# A nanobody against a HicA family toxin

## The starting interface

The target was a bacterial addiction module toxin of the HicA family, and the binder was a 122-residue nanobody (VHH). All structures and outcomes here came from computation, and no affinity was measured.

Target sequence: MGQGFYRQIVEALKAAGCEYRRQGKGDHEIWYSPITSRTFTVDKGTLSRHTANAVMKQAGVDIHF

Starting design: QVQLVETGGGLVQAGGSLRLSCAASGNTFSINEMGWYRQAPGKQRELVAAIDRDGTTFYADSVQGRFTISRDNAKNAVYLQMNSLTPEDTAVYFCNAGVIINSEYGEELVYWGQGTQVTVSS

Residues are numbered sequentially along each chain, without an antibody numbering scheme.

The binder's CDR3 lay along a strand of the target, with backbone hydrogen bonds from Val110, Glu108 and Tyr105 to the target's Ser37, Thr39 and Thr41, respectively. The binder's Glu107 formed a salt bridge with the target's Arg38, against which Ile101 also packed. Nearby, the target's Arg21 and Arg22 formed salt bridges with Glu33 of CDR1 and rested against the binder's Tyr37, Leu47 and Phe58. The framework's Trp112 packed against and hydrogen-bonded to the target's Tyr32.

Each trial mutated the binder and was compared with the working design, meaning the best one up to that point.

## CDR3 along the target's strand

In trial 1, adding Glu108Ile was predicted to make binding much weaker. Glu108 had paired its backbone with the target's Thr39, and the variant could not be placed reliably. Isoleucine can make the same backbone bond, so that contact did not explain the loss. A negative charge may simply have suited this arginine-rich surface.

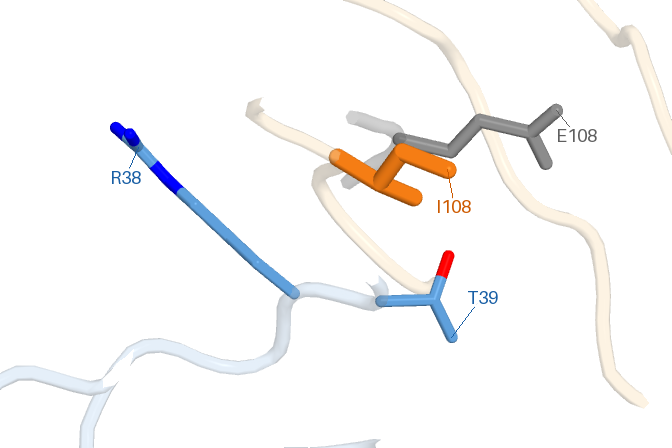
Glu108Ile overlaid on the earlier pose near the target's Arg38 and Thr39, with the old side chain gray, the new one orange and target residues blue. The close-ups each come from a single predicted structure, whose polar contacts are dashed; the text counts only contacts that most of the models share.

In trial 2, the screen predicted that Val110Ala would weaken binding. Besides its backbone bond, Val110 had packed against the target's Tyr32, Ser37 and Arg38. The alanine variant had no dependable pose, and a lone methyl group was probably too small to fill that space.

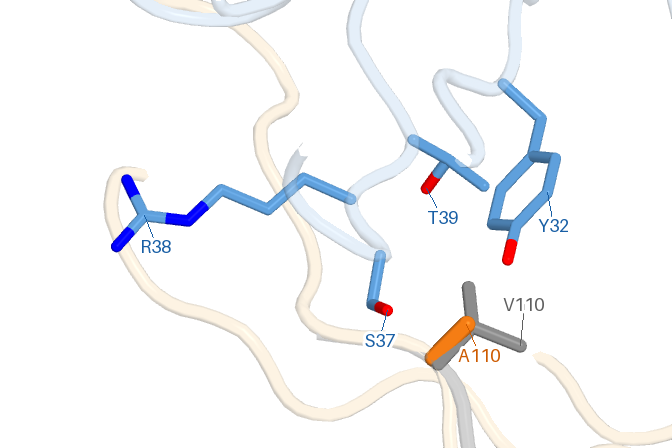
Val110Ala beside the target's Tyr32, Ser37, Arg38 and Thr39.

Trial 3 gave reason to expect that Leu109Gln would make binding neither stronger nor weaker. Leucine had rested on the target's Ser37, whereas glutamine hydrogen-bonded to Arg38 and to the backbone of Thr36 and Ser37. Elsewhere, the binder's Asn96 lost its bond to the target's Arg21. The new polar contacts brought no net gain, and leucine stayed.

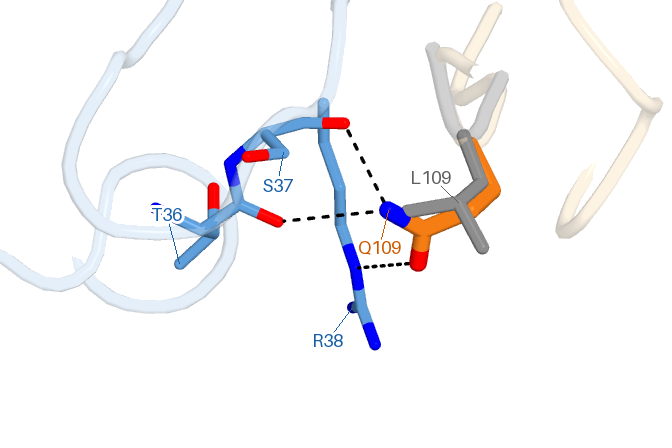
Leu109Gln beside the target's Thr36, Ser37 and Arg38.

## Around the target's Arg21 and Arg22

Trial 4 set Asn96Gly against the working design, and its predicted binding was inferior. The asparagine, at the base of CDR3, had hydrogen-bonded to the target's Arg21, and the variant's placement was uncertain. Glycine cannot supply that side-chain bond and may also have loosened the loop.

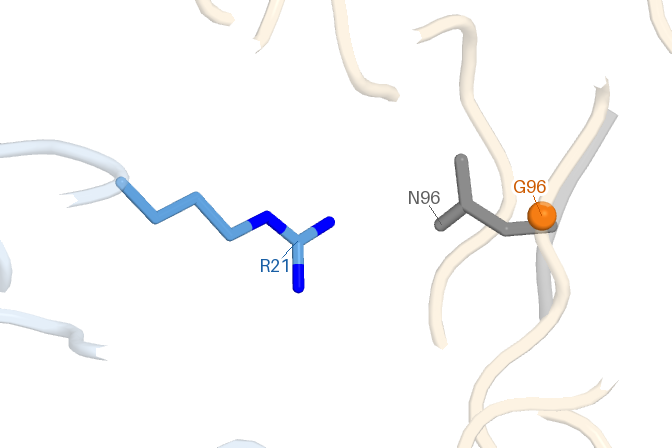
Asn96Gly near the target's Arg21.

Carrying Gly35Ile in trial 5, the binder formed a weaker predicted interaction than the working design. This CDR1 glycine had made no consistent contact with the target, and no clear pose emerged with isoleucine. The contacts offered no explanation, although a branched side chain might have crowded its neighbours.

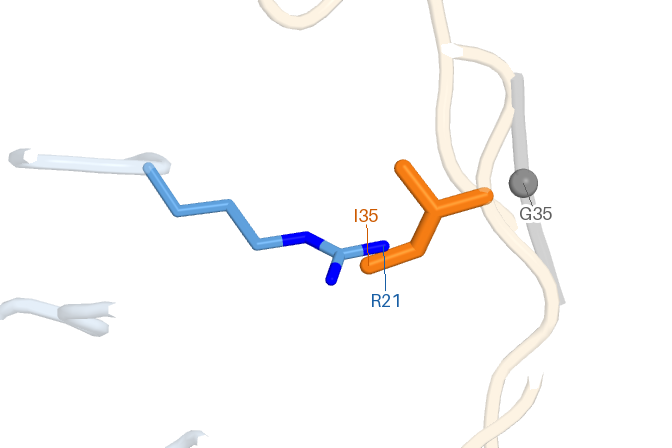
Gly35Ile overlaid on the earlier pose near the target's Arg21.

In trial 6, adding Glu33Leu and Glu108Gln was expected to make binding much weaker. Glu33 had bridged the target's Arg21 and Arg22, Glu108 had paired with Thr39, and the variant found no convincing pose. Removing two negative charges plausibly hurt against a positive surface, but their effects could not be separated.

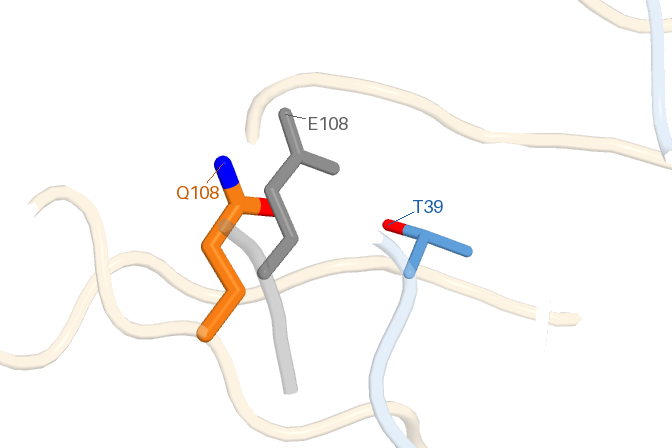
Glu108Gln overlaid on the earlier pose beside the target's Thr39.

## CDR3 side chains and the CDR2 contact

In trial 7, Glu107Arg was predicted to weaken binding greatly. The glutamate had packed against the target's Arg38 and Gln58 and formed a salt bridge with Arg38. The variant could not be positioned with confidence, probably because like charges now met where opposite ones had paired.

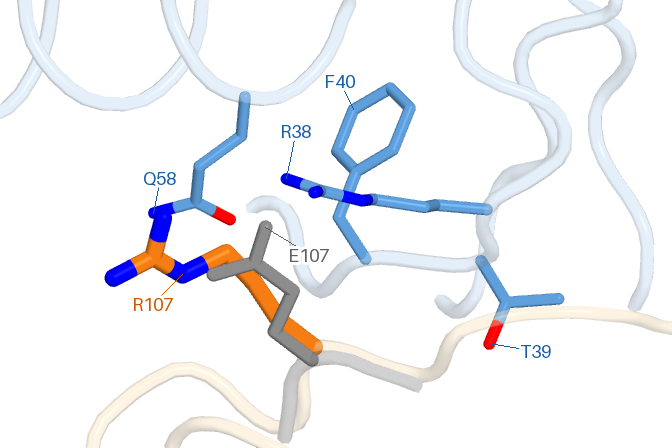
Glu107Arg among the target's Arg38, Thr39, Phe40 and Gln58.

Trial 8 gave reason to expect much weaker binding from Gly106Tyr with Val110Pro. Gly106 had only grazed the target's Thr39, Phe40 and Thr41, while Val110 had both packed against the target and paired with its Ser37. No trustworthy pose resulted. Proline lacks the backbone NH used in strand pairing, which made it a suspect, though this trial could not assign blame.

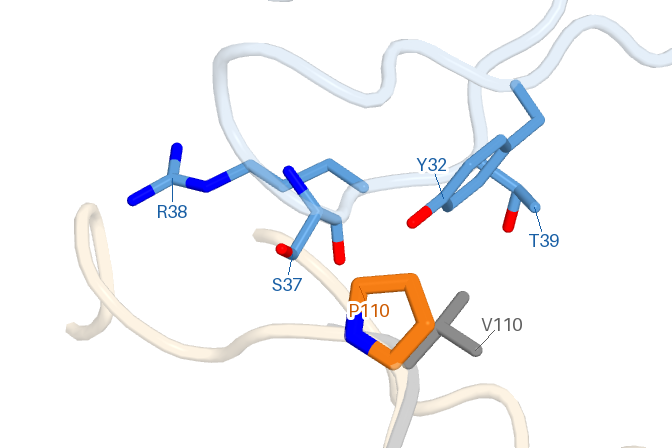
Val110Pro overlaid on the earlier pose beside the target's Tyr32, Ser37, Arg38 and Thr39.

Trial 9 set a variant with Phe58Tyr and Leu109Phe against the working design, and its predicted binding was superior. In CDR2, tyrosine packed on the target's Arg22 as phenylalanine had, and in CDR3, phenylalanine took over leucine's contact with Ser37. The partners were unchanged, so the contacts did not explain the gain, and neither mutation could be credited alone. Both entered the working design.

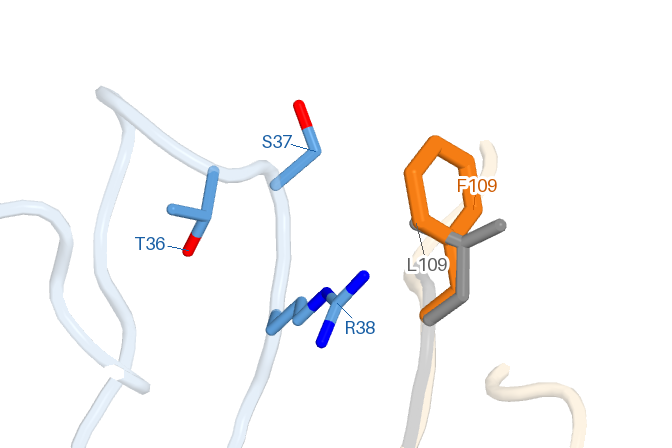
Leu109Phe beside the target's Thr36, Ser37 and Arg38.

Carrying Val110Leu in trial 10, the binder formed a stronger predicted interaction. In the working design, valine had packed on the target's Tyr32 and Thr39. Leucine kept those contacts and the backbone bond to Ser37, and also reached Arg21. The longer side chain apparently filled the space better, consistent with alanine's poorer result. It was carried forward, although the binder's Glu107 lost a hydrogen bond to the target's Gln58.

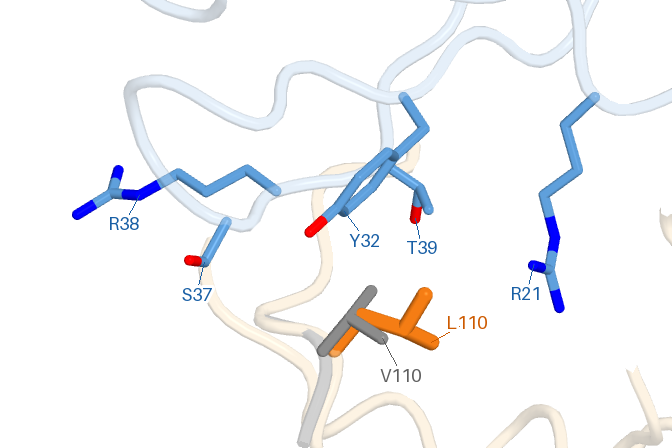
Val110Leu among the target's Arg21, Tyr32, Ser37, Arg38 and Thr39.

In trial 11, adding Gly106Tyr alone was predicted to make binding tighter. Where glycine had hardly met the target, tyrosine packed against Ile30, Thr39 and Phe40 and hydrogen-bonded to Thr39. It seemed to cover a partly hydrophobic patch that had been left open, and it joined the working design. This also pointed to proline as the problem in trial 8, though the background had since changed.

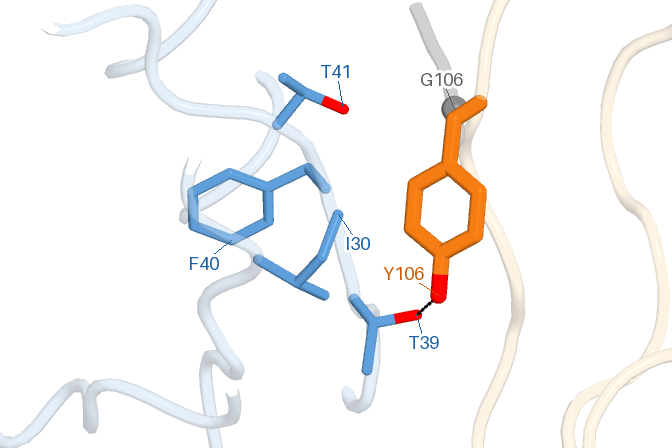
Gly106Tyr beside the target's Ile30, Thr39, Phe40 and Thr41.

In trial 12, the screen predicted that Tyr58Asn with Glu107Leu would weaken binding sharply. The pair removed both the ring lying on the target's Arg22 and the charge paired with Arg38, and the variant had no reliable placement. Either loss could have been responsible.

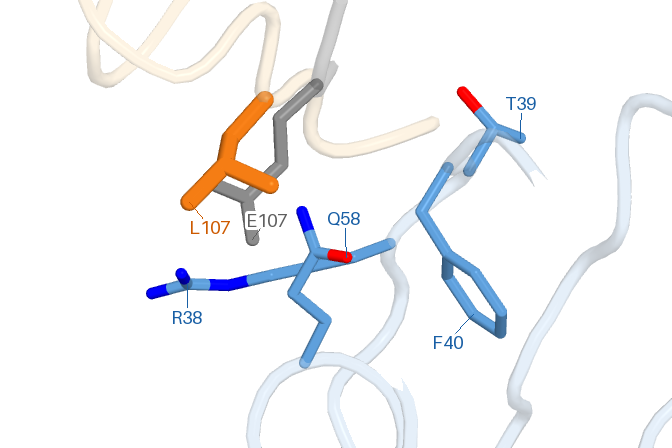
Glu107Leu overlaid on the earlier pose near the target's Arg38, Thr39, Phe40 and Gln58.

Trial 13 gave reason to expect that Tyr106Trp would make binding weaker. Tryptophan packed on the target's Thr41, giving up tyrosine's contacts with Ile30, Thr39 and Phe40, including the hydrogen bond. The binder's Glu107 regained its bond to the target's Gln58, but this did not compensate. The larger ring probably fitted the patch less well.

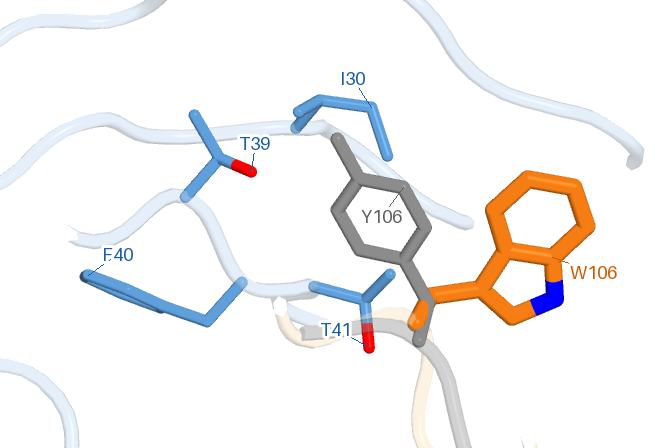
Tyr106Trp beside the target's Ile30, Thr39, Phe40 and Thr41.

## Loop contacts near the target's arginines

Trial 14 set a variant with Glu33Asp and Tyr105Leu against the working design, and its predicted binding was far inferior. Glu33 had bridged the target's Arg21 and Arg22, while Tyr105 by then only brushed Gln58. The variant's pose was unresolved. Aspartate keeps the charge but may have been too short to reach both arginines, although Tyr105Leu could also have contributed.

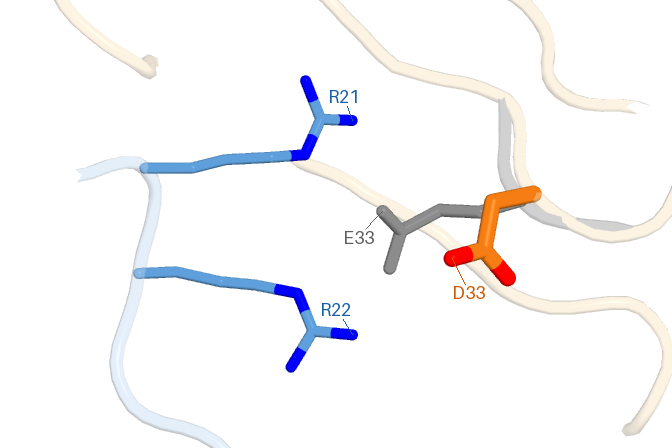
Glu33Asp overlaid on the earlier pose near the target's Arg21 and Arg22.

Carrying Tyr106Met and Glu108Lys in trial 15, the binder formed a much weaker predicted interaction. Methionine only skimmed the target's Thr39, Phe40 and Thr41, losing tyrosine's packing and hydrogen bond. Lysine kept the backbone pairing with Thr39 but brought a positive charge close to the target's Arg22. The binder's Leu110 also lost contact with Arg21. Poorer packing and repulsion may both have mattered.

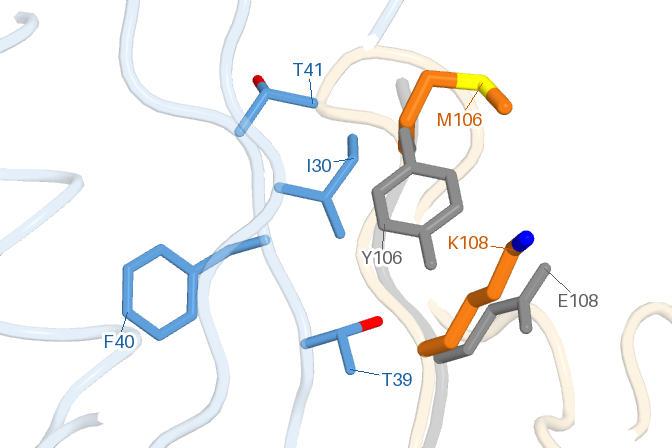
Tyr106Met and Glu108Lys with the target's Ile30, Thr39, Phe40 and Thr41.

In trial 16, adding Tyr58Arg was expected to make binding much weaker. Arginine still packed on the target's Arg22 and gained a hydrogen bond to the backbone of Arg21, but its charge sat close to both. The binder's Leu47 lost its packing on these arginines, and Tyr106 traded its hydrogen bond to the target's Thr39 for one involving the backbone, with Glu108 adding another. Repulsion seemed to outweigh the new bonds.

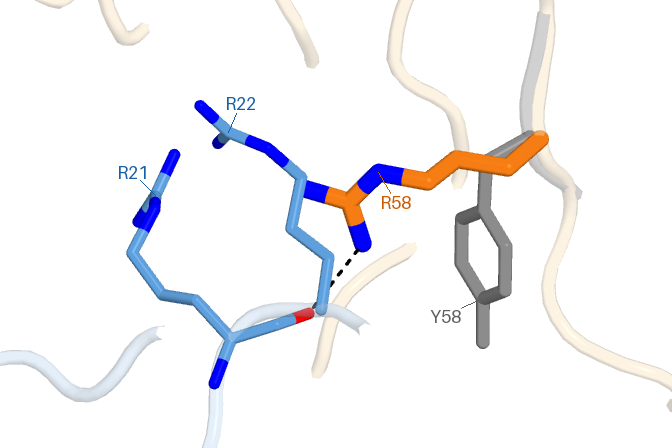
Tyr58Arg near the target's Arg21 and Arg22, with the old binder overlaid on the new pose.

In trial 17, Glu107Gln was predicted to weaken binding greatly. Glutamine hydrogen-bonded to the target's Gln58 but lost the salt bridge and packing with Arg38. The binder's Tyr106 lost its packing on Thr39 and Phe40 and its original bond to Thr39, although it and Glu108 gained backbone bonds there. Since glutamine is nearly the same shape as glutamate, the charge was probably what mattered, in line with the arginine and leucine variants.

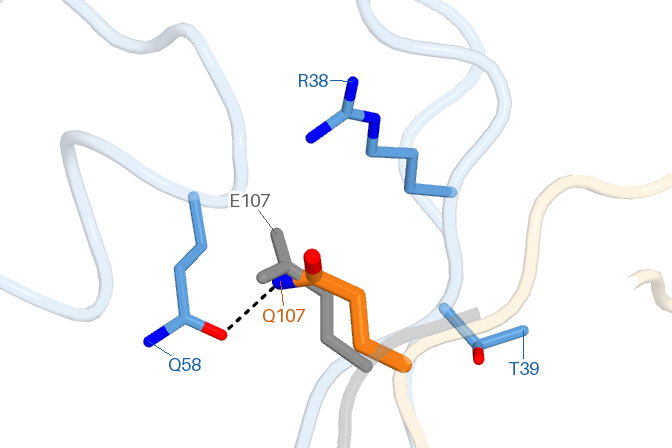
Glu107Gln beside the target's Arg38, Thr39 and Gln58.

Trial 18 gave reason to expect much weaker binding from Glu108Phe with Phe109Glu. Phe108 kept the backbone pairing with the target's Thr39 and added a further bond, while Glu109 still rested on Ser37. Elsewhere in the binder, Glu107 gained a bond to Gln58, but Tyr106 lost its bond to Thr39 and its packing on Phe40, and Leu110 no longer reached Arg21. Swapping the ring and the charge apparently disturbed the neighbouring side chains.

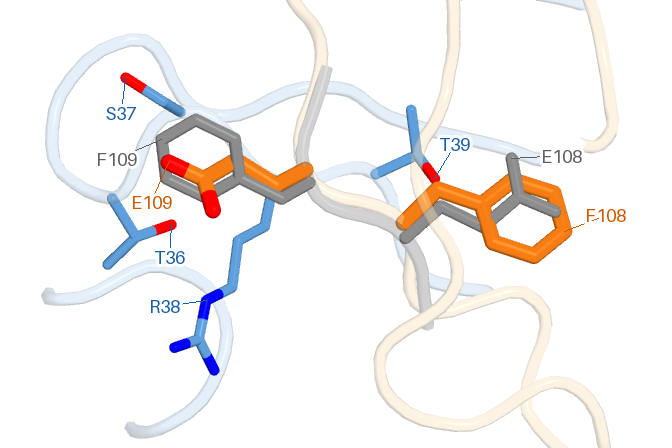
Glu108Phe and Phe109Glu along the target's Thr36, Ser37, Arg38 and Thr39.

Trial 19 set a variant with Asn102Asp and Phe109Glu against the working design, and its predicted binding was far inferior. Asn102 in CDR3 had made no lasting target contact, Phe109 had packed on the target's Ser37, and the variant could not be placed securely. The cause remained unclear, but extra negative charge was evidently not helpful everywhere.

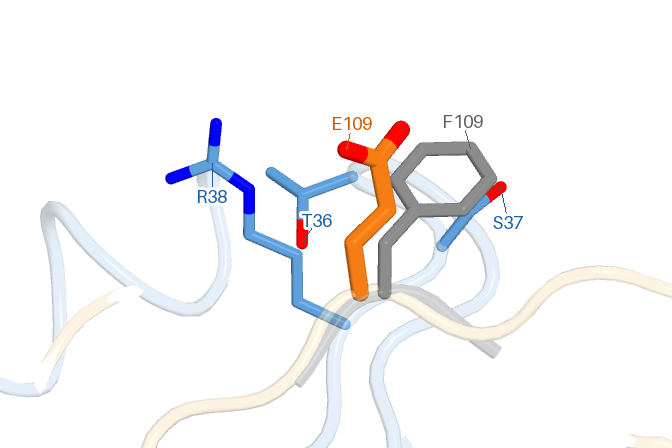
Phe109Glu beside the target's Thr36, Ser37 and Arg38.

## The resulting interface

The best design came from trial 11 and carried Phe58Tyr, Gly106Tyr, Leu109Phe and Val110Leu.

Final design: QVQLVETGGGLVQAGGSLRLSCAASGNTFSINEMGWYRQAPGKQRELVAAIDRDGTTYYADSVQGRFTISRDNAKNAVYLQMNSLTPEDTAVYFCNAGVIINSEYYEEFLYWGQGTQVTVSS

Its predicted binding was far better than that of the starting design, though the modelled interface was only moderately confident. That interface also included a salt bridge from the framework's Arg45 to the target's Glu19, and a hydrogen bond from the binder's Tyr37 to the target's Arg21.

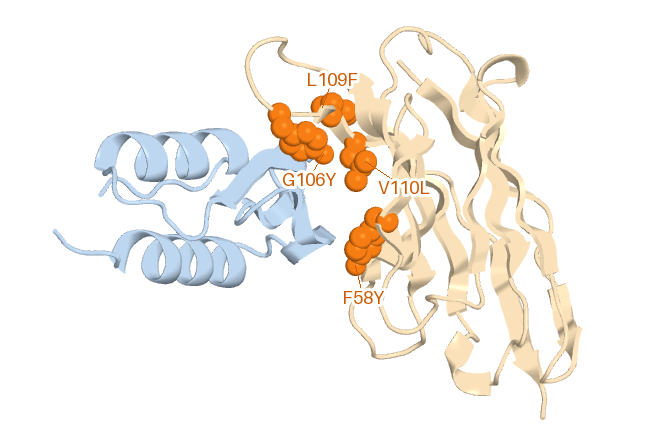
The whole final complex, with the target pale blue, the binder pale orange and the side chains that differ from the start as orange spheres.

## What this target wants from a binder

The predictions favored a CDR3 that paired its backbone with the target's Ser37 and Thr39 and filled the surface alongside. On the binder, that meant leucine at 110, against the target's Arg21, Tyr32 and Thr39, and tyrosine at 106, over Ile30, Thr39 and Phe40. Tyrosine at 58 and phenylalanine at 109 were favored as a pair.

They also favored well-placed negative charge, most clearly the binder's Glu107 facing the target's Arg38. Every variant that replaced Glu108 or Glu33 fared much worse, though Glu33 was never changed alone. Asn96, bonded to the target's Arg21, and Gly35 were also worth keeping.

The predictions argued against positive side chains near the target's arginines, alanine or proline at binder position 110, tryptophan or methionine at 106, and glutamate at 109, with the proline, methionine and glutamate seen only in double mutants. Added hydrogen bonds did not make up for lost packing or a lost salt bridge.